Scientist: The target is BetI, an HTH-type transcriptional regulator from Rhodobacterales: MRDKILEATAAMLVEHGTQASMARIASRAGVATGSLYNHFENKDVLIRAVYDNLARVVEENLVVGDDPETDAPDRLARYIDNQISFFWARPEQASLFEYLSNVPLLPAEEVLSSFERTSQFIRDLLIELQAEGWLIDGDVSIMGGFIGGAIRNTLKWQRTLGAELTDEKRTQLREMCLQALRRTQ

The starting binder is a nanobody: QVQLQESGGGLVQAGGSLRLSCAASGNIVSGNTGGWYRQAPGKERELVAGILSYGKAVYADSVKGRFTISRDNAKNTVYLQMNSLKPEDTAVYYCAVHVFLPGYPFFGLSYWGQGTQVTVSS

The predicted pose of the binder on its target:
Amino acid sequence: MRDKILEATAAMLVEHGTQASMARIASRAGVATGSLYNHFENKDVLIRAVYDNLARVVEENLVVGDDPETDAPDRLARYIDNQISFFWARPEQASLFEYLSNVPLLPAEEVLSSFERTSQFIRDLLIELQAEGWLIDGDVSIMGGFIGGAIRNTLKWQRTLGAELTDEKRTQLREMCLQALRRTQ
Amino acid sequence: QVQLQESGGGLVQAGGSLRLSCAASGNIVSGNTGGWYRQAPGKERELVAGILSYGKAVYADSVKGRFTISRDNAKNTVYLQMNSLKPEDTAVYYCAVHVFLPGYPFFGLSYWGQGTQVTVSS
């Protein structure tokens, strides 16, 4: 039941923004309004739960399977592959992520900790890659956002235009991301 | 708003030692990723040493075994101990702290110091 409510809330946010009432969210989830209130005291609590659930799902999909014993470039390639897979396979989660990135629904301090572990993972990995000499010189703080933005925007347009993400296109996108960050001799 | 200030640079003979300090004006060192970079004339700025969010240190091959990065979270300070200095270590040394932005987990912000000159004479 909790998962059905969170899915319906995410869908209503993407479609209607914050205008969706608790009653309309309950109807979309196929639950009684009273049942919704038994799980979530009010809409602010529900929206926070949507943020927390998205952050958990992002972390589970983007960094899961990481092996610290593999070479750092291979760990970066896996992180990129995981982003492509996640945002392509889960269009509802991709739409939610984009919406929440553009429309702040909670005070910044309430959102701050939700994505901290994923952000720390990629920054630490990029510093490791710089120390090894694999990564281009420069400010690592924009590299993760650049690559993530390129992936998400490319996949958005491929989906909007009705294209399929073939293995060839997937490989091309991964290699473009890696080459953008790789030091050349 | 937040500022980093390096200190401890100077002129030293080959084989000598220096300790660089980087003091932050805000509480940004704990839990974030820190680094020391250097830039020699005509070259790009390169990472020398990093200290990861969980405290692990990483080093460029050119300084491994000679340099040690550390931090003091209570003082909001990152350090670089440089031993066995060589003329090729001559550069402006910059400290950085890399943090994430609220609401944008894949974007970050780096704070940089003004730089401190290290000159190693032969």
């Amino acid at each position: 039941m909790r998962d059905k409510i969170l899915e319906a809330t995410a869908a209503m946010l993407v479609e209607h923004g914050t205008q969706a009432s608790m009653a309309r969210i309950a109807s979309r989830a196929g639950v009684a309004t009273g049942s919704l209130y038994n799980h979530f005291e009010n809409k602010d609590v529900l929206i926070r739960a949507v943020y927390d659930n998205l952050a958990r799902v992002v972390e589970e999909n983007l960094v899961v399977g990481d092996d610290p014993e593999t070479d750092a470039p291979d760990r970066l390639a896996r992180y990129i592959d995981n982003q492509i897979s996640f945002f392509w396979a889960r269009p509802e989660q991709a739409s939610l992520f984009e919406y929440l990135s553009n429309v702040p629904l909670l005070p910044a301090e309430e959102v701050l900790s939700s994505f901290e572990r994923t952000s720390q993972f990629i920054r630490d990995l990029l510093i490791e890659l710089q120390a090894e000499g694999w990564l281009i010189d420069g400010d690592v703080s924009i590299m993760g956002g650049f690559i993530g933005g390129a992936i998400r925007n490319t996949l958005k347009w491929q989906r909007t235009l009705g294209a399929e993400l073939t293995d060839e296109k997937r490989t091309q996108l991964r290699e473009m991301c890696l080459q953008a960050l790789r030091r050349t001799q | 708003q937040v500022q980093l200030q390096e200190s401890g640079g100077g002129l030293v003979q080959a084989g000598g030692s220096l300790r660089l300090s980087c003091a932050a004006s805000g509480n940004i060192v704990s839990g974030n990723t820190g680094g020391w970079y250097r830039q020699a004339p005509g070259k790009e700025r390169e990472l020398v040493a990093g200290i990861l969010s969980y405290g692990k240190a990483v080093y460029a091959d050119s300084v491994k075994g000679r340099f040690t990065i550390s931090r003091d979270n209570a003082k909001n300070t990152v350090y670089l101990q440089m031993n066995s200095l060589k003329p090729e270590d001559t550069a402006v040394y910059y400290c950085a702290v890399h943090v994430f932005l609220p609401g944008y987990p894949f974007f970050g912000l780096s704070y940089w110091g003004q730089g401190t000159q290290v000159t190693v004479s032969s």

Numbering is sequential along each chain, not by an antibody scheme. Where is the site?

Colleague: It is mostly helical. The binder's CDR3 reaches a hydrophobic patch around target F97 and F115, CDR1 and CDR2 meet target Q120, D124 and I127, and the framework contacts target Q130 and D139. All structures and binding outcomes here are model predictions, not measurements. Each design is compared with the template, the best so far.

Scientist: Take L52P with G108Y. In CDR2, L52 packs against target D124, I127 and E128; in CDR3, G108 makes a backbone hydrogen bond with target S141.

Colleague: Predicted affinity falls sharply, and no reliable pose emerges. Proline may distort CDR2, or tyrosine may crowd CDR3; this pair cannot distinguish them.

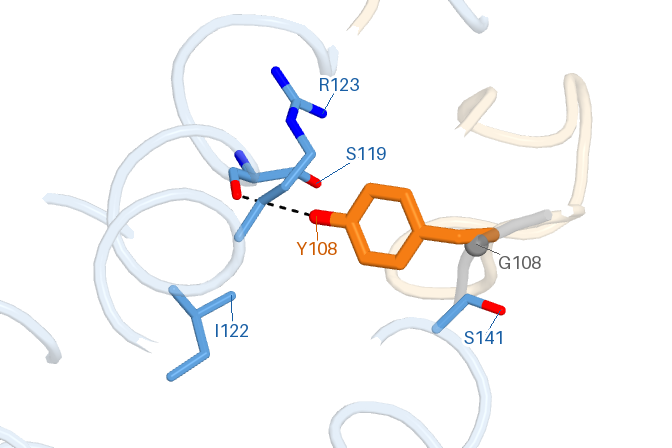
G108Y near target S119, I122, R123 and S141, with the old side chain gray, the new one orange and target residues blue. Dashes in these pictures mark polar contacts in a single prediction; some don't hold up in repeat predictions, and the text doesn't count them.

Scientist: What about V99A and F100Q in CDR3? V99 grazes target R123, and F100 rests on target L112 and S119.

Colleague: The pair is predicted to be beneficial and becomes the template. A99 remains peripheral, while Q100 keeps the packing and adds a hydrogen bond to target S119. An amide may suit this partly polar spot, though neither mutation is tested alone.

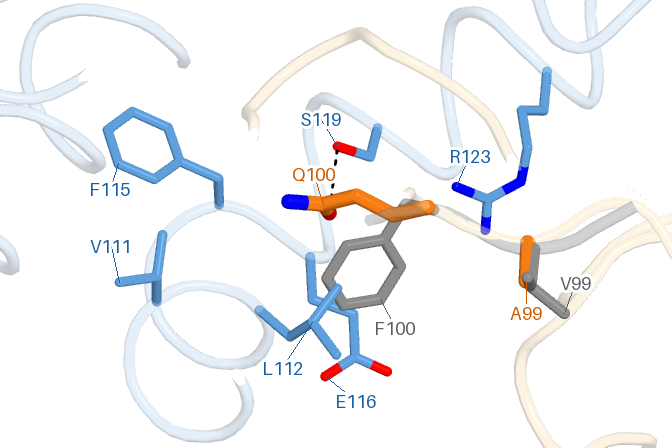
F100Q and V99A with target L112, F115, S119 and R123.

Scientist: And G103A with F106Y, also in CDR3? G103 brushes target A108 and V111. F106 lies against target V58, L62, F97 and T118, with a backbone bond to G145.

Colleague: This is expected to be a weaker binder. A103 stays marginal, and Y106 loses target V58 and L62. Binder N32 also loses its hydrogen bond to target R123, and binder W112 leaves target D139. The hydroxyl may sit poorly in a greasy pocket, or alanine may restrict the loop.

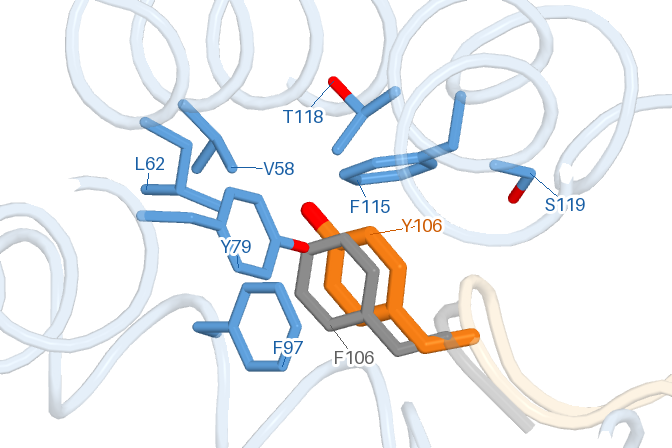
F106Y among target V58, L62, F97 and T118.

Scientist: How do G31P and Y104L fare? In CDR1, G31 bonds through its backbone to target Q120, while Y104 in CDR3 now only skims target S101.

Colleague: They are predicted to be deleterious. L104 packs against target S101, but P31 loses the bond to Q120, and binder N32 and W112 again lose their partners. Proline has no backbone NH and limits flexibility, which could unsettle CDR1.

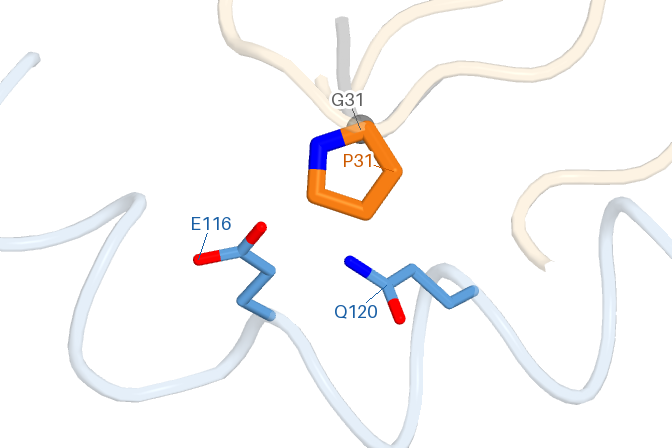
G31P beside target E116 and Q120.

Scientist: Consider S53R with P102M. In CDR2, S53 touches target Q120 and bonds to target D124 through both backbone and side chain. P102 in CDR3 grazes target A108.

Colleague: Predicted affinity drops steeply. R53 bonds to target Q120 but keeps only the backbone bond to D124, and M102 makes little contact. Target R123 trades binder N32 for Q100. Serine's short hydroxyl probably fits the aspartate better, and losing proline may loosen CDR3.

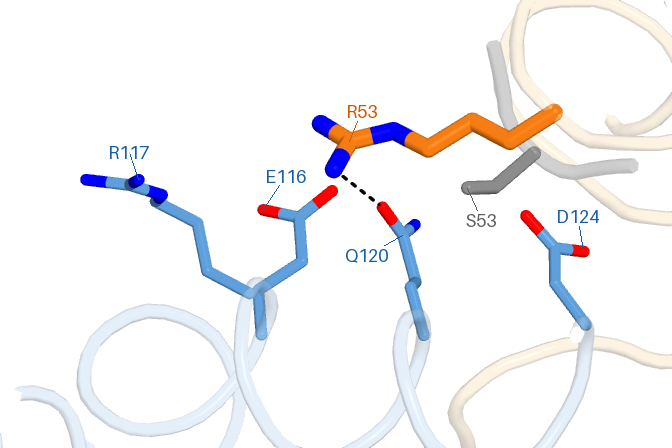
S53R with target E116, R117, Q120 and D124.

Scientist: What happens with F107Y and G108E in CDR3? F107 leans on target G145, and G108 has its backbone bond to target S141.

Colleague: The predicted effect is neutral, so the template stays. Y107 bonds to the backbone of target S101, and E108 bonds to target S119 and forms a salt bridge with R123. However, the backbone bond to S141 goes, and binder F106 loses target L62, T118 and G145. Gains and losses seem to cancel.

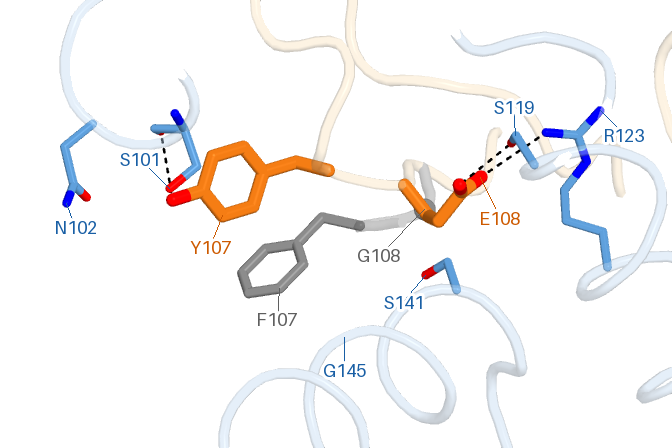
G108E and F107Y with target S101, S119, R123, S141 and G145.

Scientist: Now T33K and F106N. In CDR1, T33 bonds to target D124 and packs against I127, while F106 fills the pocket by target F97.

Colleague: A far weaker binder is expected, with no dependable pose. Lysine could complement aspartate but may be too long here, and asparagine would put a polar group in a hydrophobic pocket. Either might be responsible.

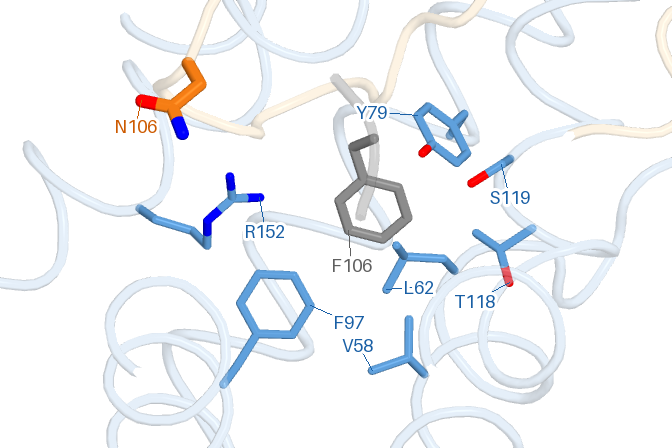
F106N, overlaid on the template's pose, with target V58, L62, F97 and T118.

Scientist: What of V58N and Y104H? The binder's V58, in CDR2, contacts target E128 and A131, and Y104 skims target S101.

Colleague: Predicted affinity is essentially unchanged. N58 retains only target E128, and H104 has no lasting contact. Binder F106 exchanges target T118 for R152. Both mutated positions appear to contribute little.

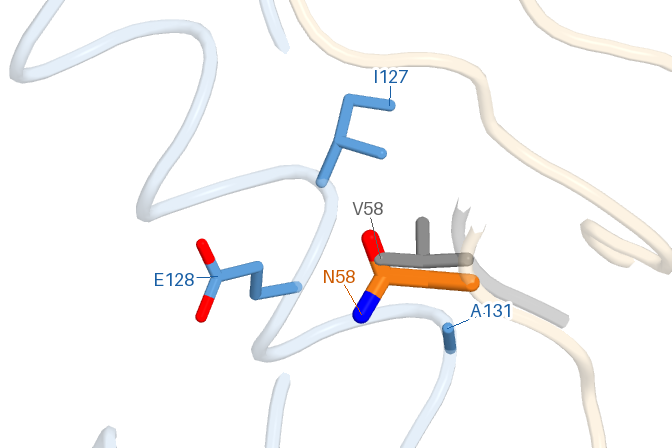
Binder V58N near target I127, E128 and A131.

Scientist: Suppose CDR3 takes P105G and G108R. P105 sits against target F97 and F115, and G108 bonds to target S141.

Colleague: That is predicted to be strongly deleterious. Neither new residue holds on to the target, and binder F106 loses target L62 and F97. Glycine removes a hydrophobic ring and frees the backbone, while arginine may be repelled by target R123.

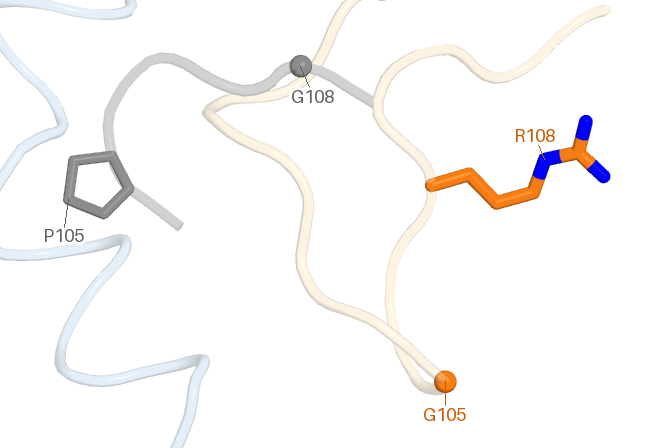
P105G and G108R, with the old binder overlaid on the new pose and no target residue near enough to draw.

Scientist: How about F106L with F107Q? F106 contacts target V58, L62, F97, T118 and G145, and F107 also touches G145.

Colleague: Predicted affinity rises, making this the template. L106 packs against target F97, F115, T118 and S119, giving up V58, L62 and the G145 bond. Q107 only brushes target G145 and R152. Leucine may fit the patch better while staying nonpolar, and glutamine may suit a more exposed position. Their shares cannot be separated.

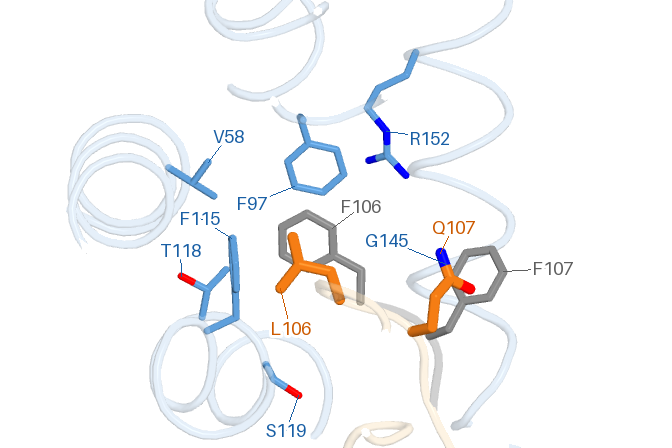
F106L and F107Q with target F97, F115, T118, S119, G145 and R152.

Scientist: And G103I with P105R? G103 now makes a backbone bond with target A108, and P105 touches target F97, V111 and F115.

Colleague: The design is expected to bind more weakly. I103 moves onto target Y51, F97 and F115, R105 only grazes target S101, and binder L106 loses target F115 and T118. The loop apparently rearranges, perhaps because a charge is unwelcome on that patch.

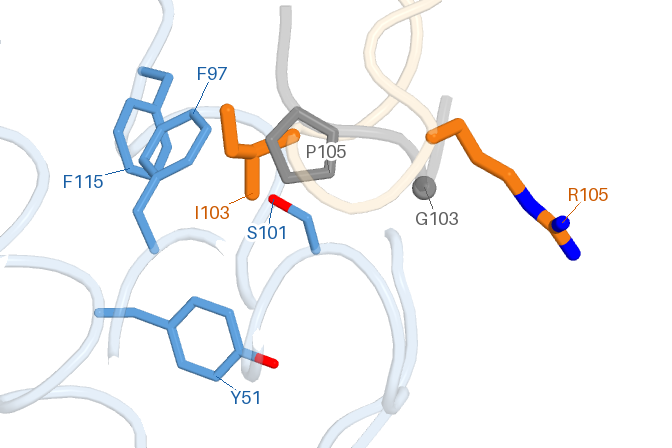
G103I and P105R near target Y51, F97, S101 and F115, with the old binder overlaid on the new pose.

Scientist: What do Q100F and G108S do? Q100 packs against target L112 and S119 and bonds to the L112 backbone; G108 bonds to target S141.

Colleague: Predicted affinity falls. F100 contacts target F115, E116 and S119, but both hydrogen bonds disappear, and S108 makes only faint contact. This fits a preference for glutamine at 100, although the serine could contribute.

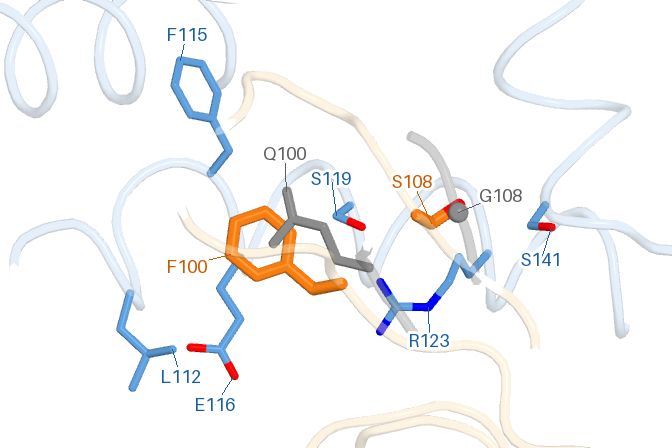
Q100F and G108S with target L112, F115, E116, S119 and S141.

Scientist: Take N32Y and L52N. In CDR1, N32 bonds to target R123, while L52 covers target D124, I127 and E128.

Colleague: The pair is predicted to be deleterious. Y32 finds no stable partner, and N52 bonds to target D124 but abandons I127 and E128. Binder G31 and S53 lose their backbone bonds too. One new bond seemingly cannot replace that network and leucine's packing.

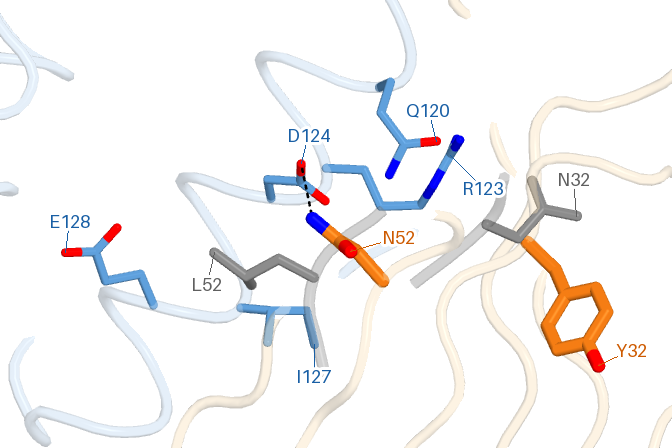
L52N and N32Y with target Q120, R123, D124, I127 and E128.

Scientist: How does CDR3 respond to P105I and L109S? P105 rests on target F97, V111 and F115, and L109 grazes target S141.

Colleague: The mutations are predicted to be neutral and are not kept. I105 packs against target F97, L100 and F115, S109 stays marginal, and binder Q100 gains a bond to target S119. Position 105 probably needs a nonpolar side chain more than proline specifically.

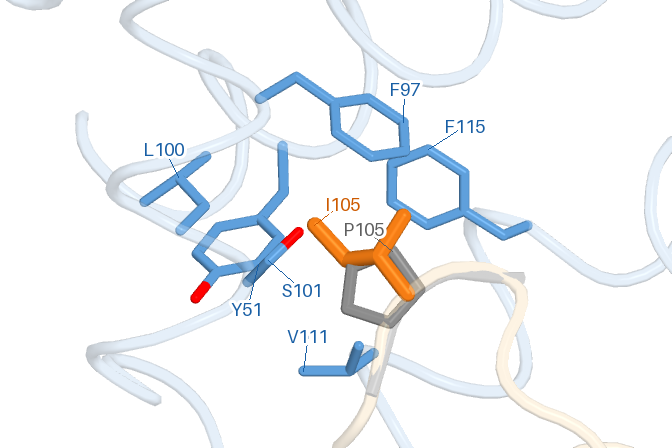
P105I among target F97, L100, V111 and F115.

Scientist: What about T33Y with A99D? T33 contacts target D124 and I127, and A99 brushes target R123.

Colleague: Expect a much weaker binder. Y33 shifts to target R123, and D99 forms no salt bridge with it. Binder G31 and N32 lose their bonds, despite a new salt bridge from binder K56 to target E128. As with lysine, position 33 may lack room for a large residue.

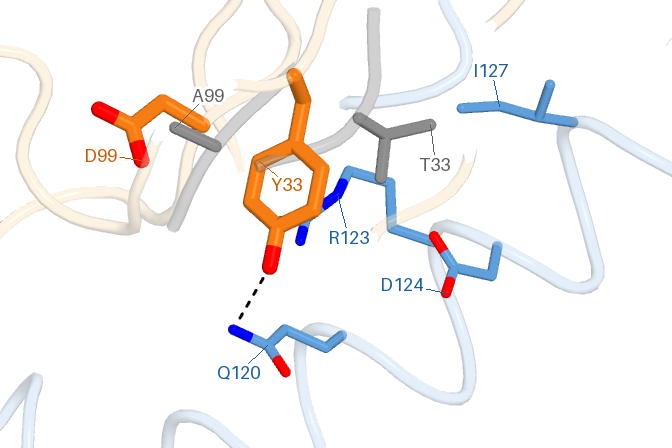
T33Y and A99D with target Q120, R123, D124 and I127.

Scientist: And G108Y with L109Y? G108 has its backbone bond to target S141, which L109 only skims.

Colleague: Predicted affinity holds level, leaving the template in place. Y108 loses the bond but packs broadly, including against target I122, R123 and G145, which may compensate. Y109 stays peripheral. That points toward L52P as the trouble in the earlier G108Y design, although the template and partner mutation differ.

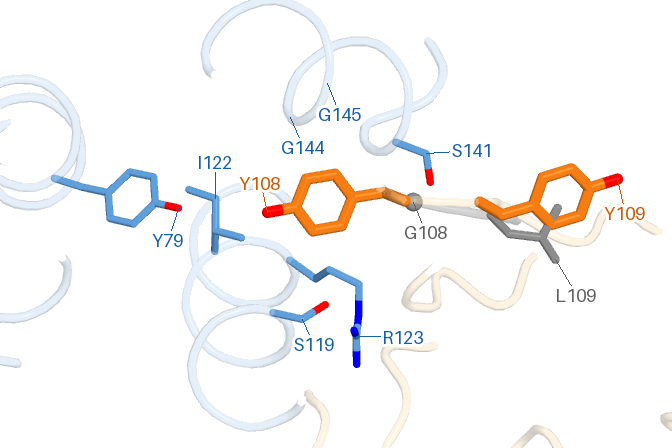
G108Y and L109Y with target S119, I122, R123, S141 and G145.

Scientist: Which design is best overall?

Colleague: The one carrying V99A, F100Q, F106L and F107Q, which has a confidently modelled interface and is expected to be a far stronger binder than the start: QVQLQESGGGLVQAGGSLRLSCAASGNIVSGNTGGWYRQAPGKERELVAGILSYGKAVYADSVKGRFTISRDNAKNTVYLQMNSLKPEDTAVYYCAVHAQLPGYPLQGLSYWGQGTQVTVSS

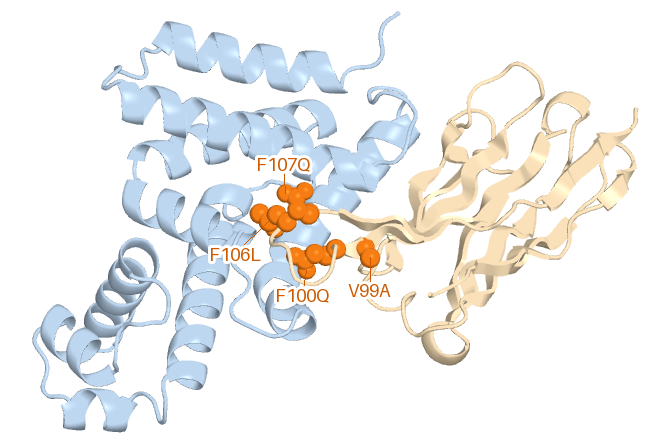
The final complex, with the target pale blue, the binder pale orange and side chains that differ from the start as orange spheres.

Scientist: So what does this target want?

Colleague: The predictions favor nonpolar side chains on target F97 and F115: proline or isoleucine at binder 105, and leucine at 106. They favor glutamine at binder 100 beside target L112 and S119, and a flexible glycine at 103. Along target Q120, R123 and D124, they favor the small hydrogen-bonding residues G31, N32, T33 and S53, with binder L52 covering target I127. Binder Y37, S110 and W112 also bond to the target, but are never varied.

Binder positions 58, 104 and 109 look tolerant, and 108 accepts glutamate or tyrosine without predicted gain. Since mutations come in pairs, individual blame is uncertain, but the predictions argue against proline at 31 or 52, bulk at 32, 33 or 53, glycine or arginine at 105, polar groups at 106, and arginine at 108.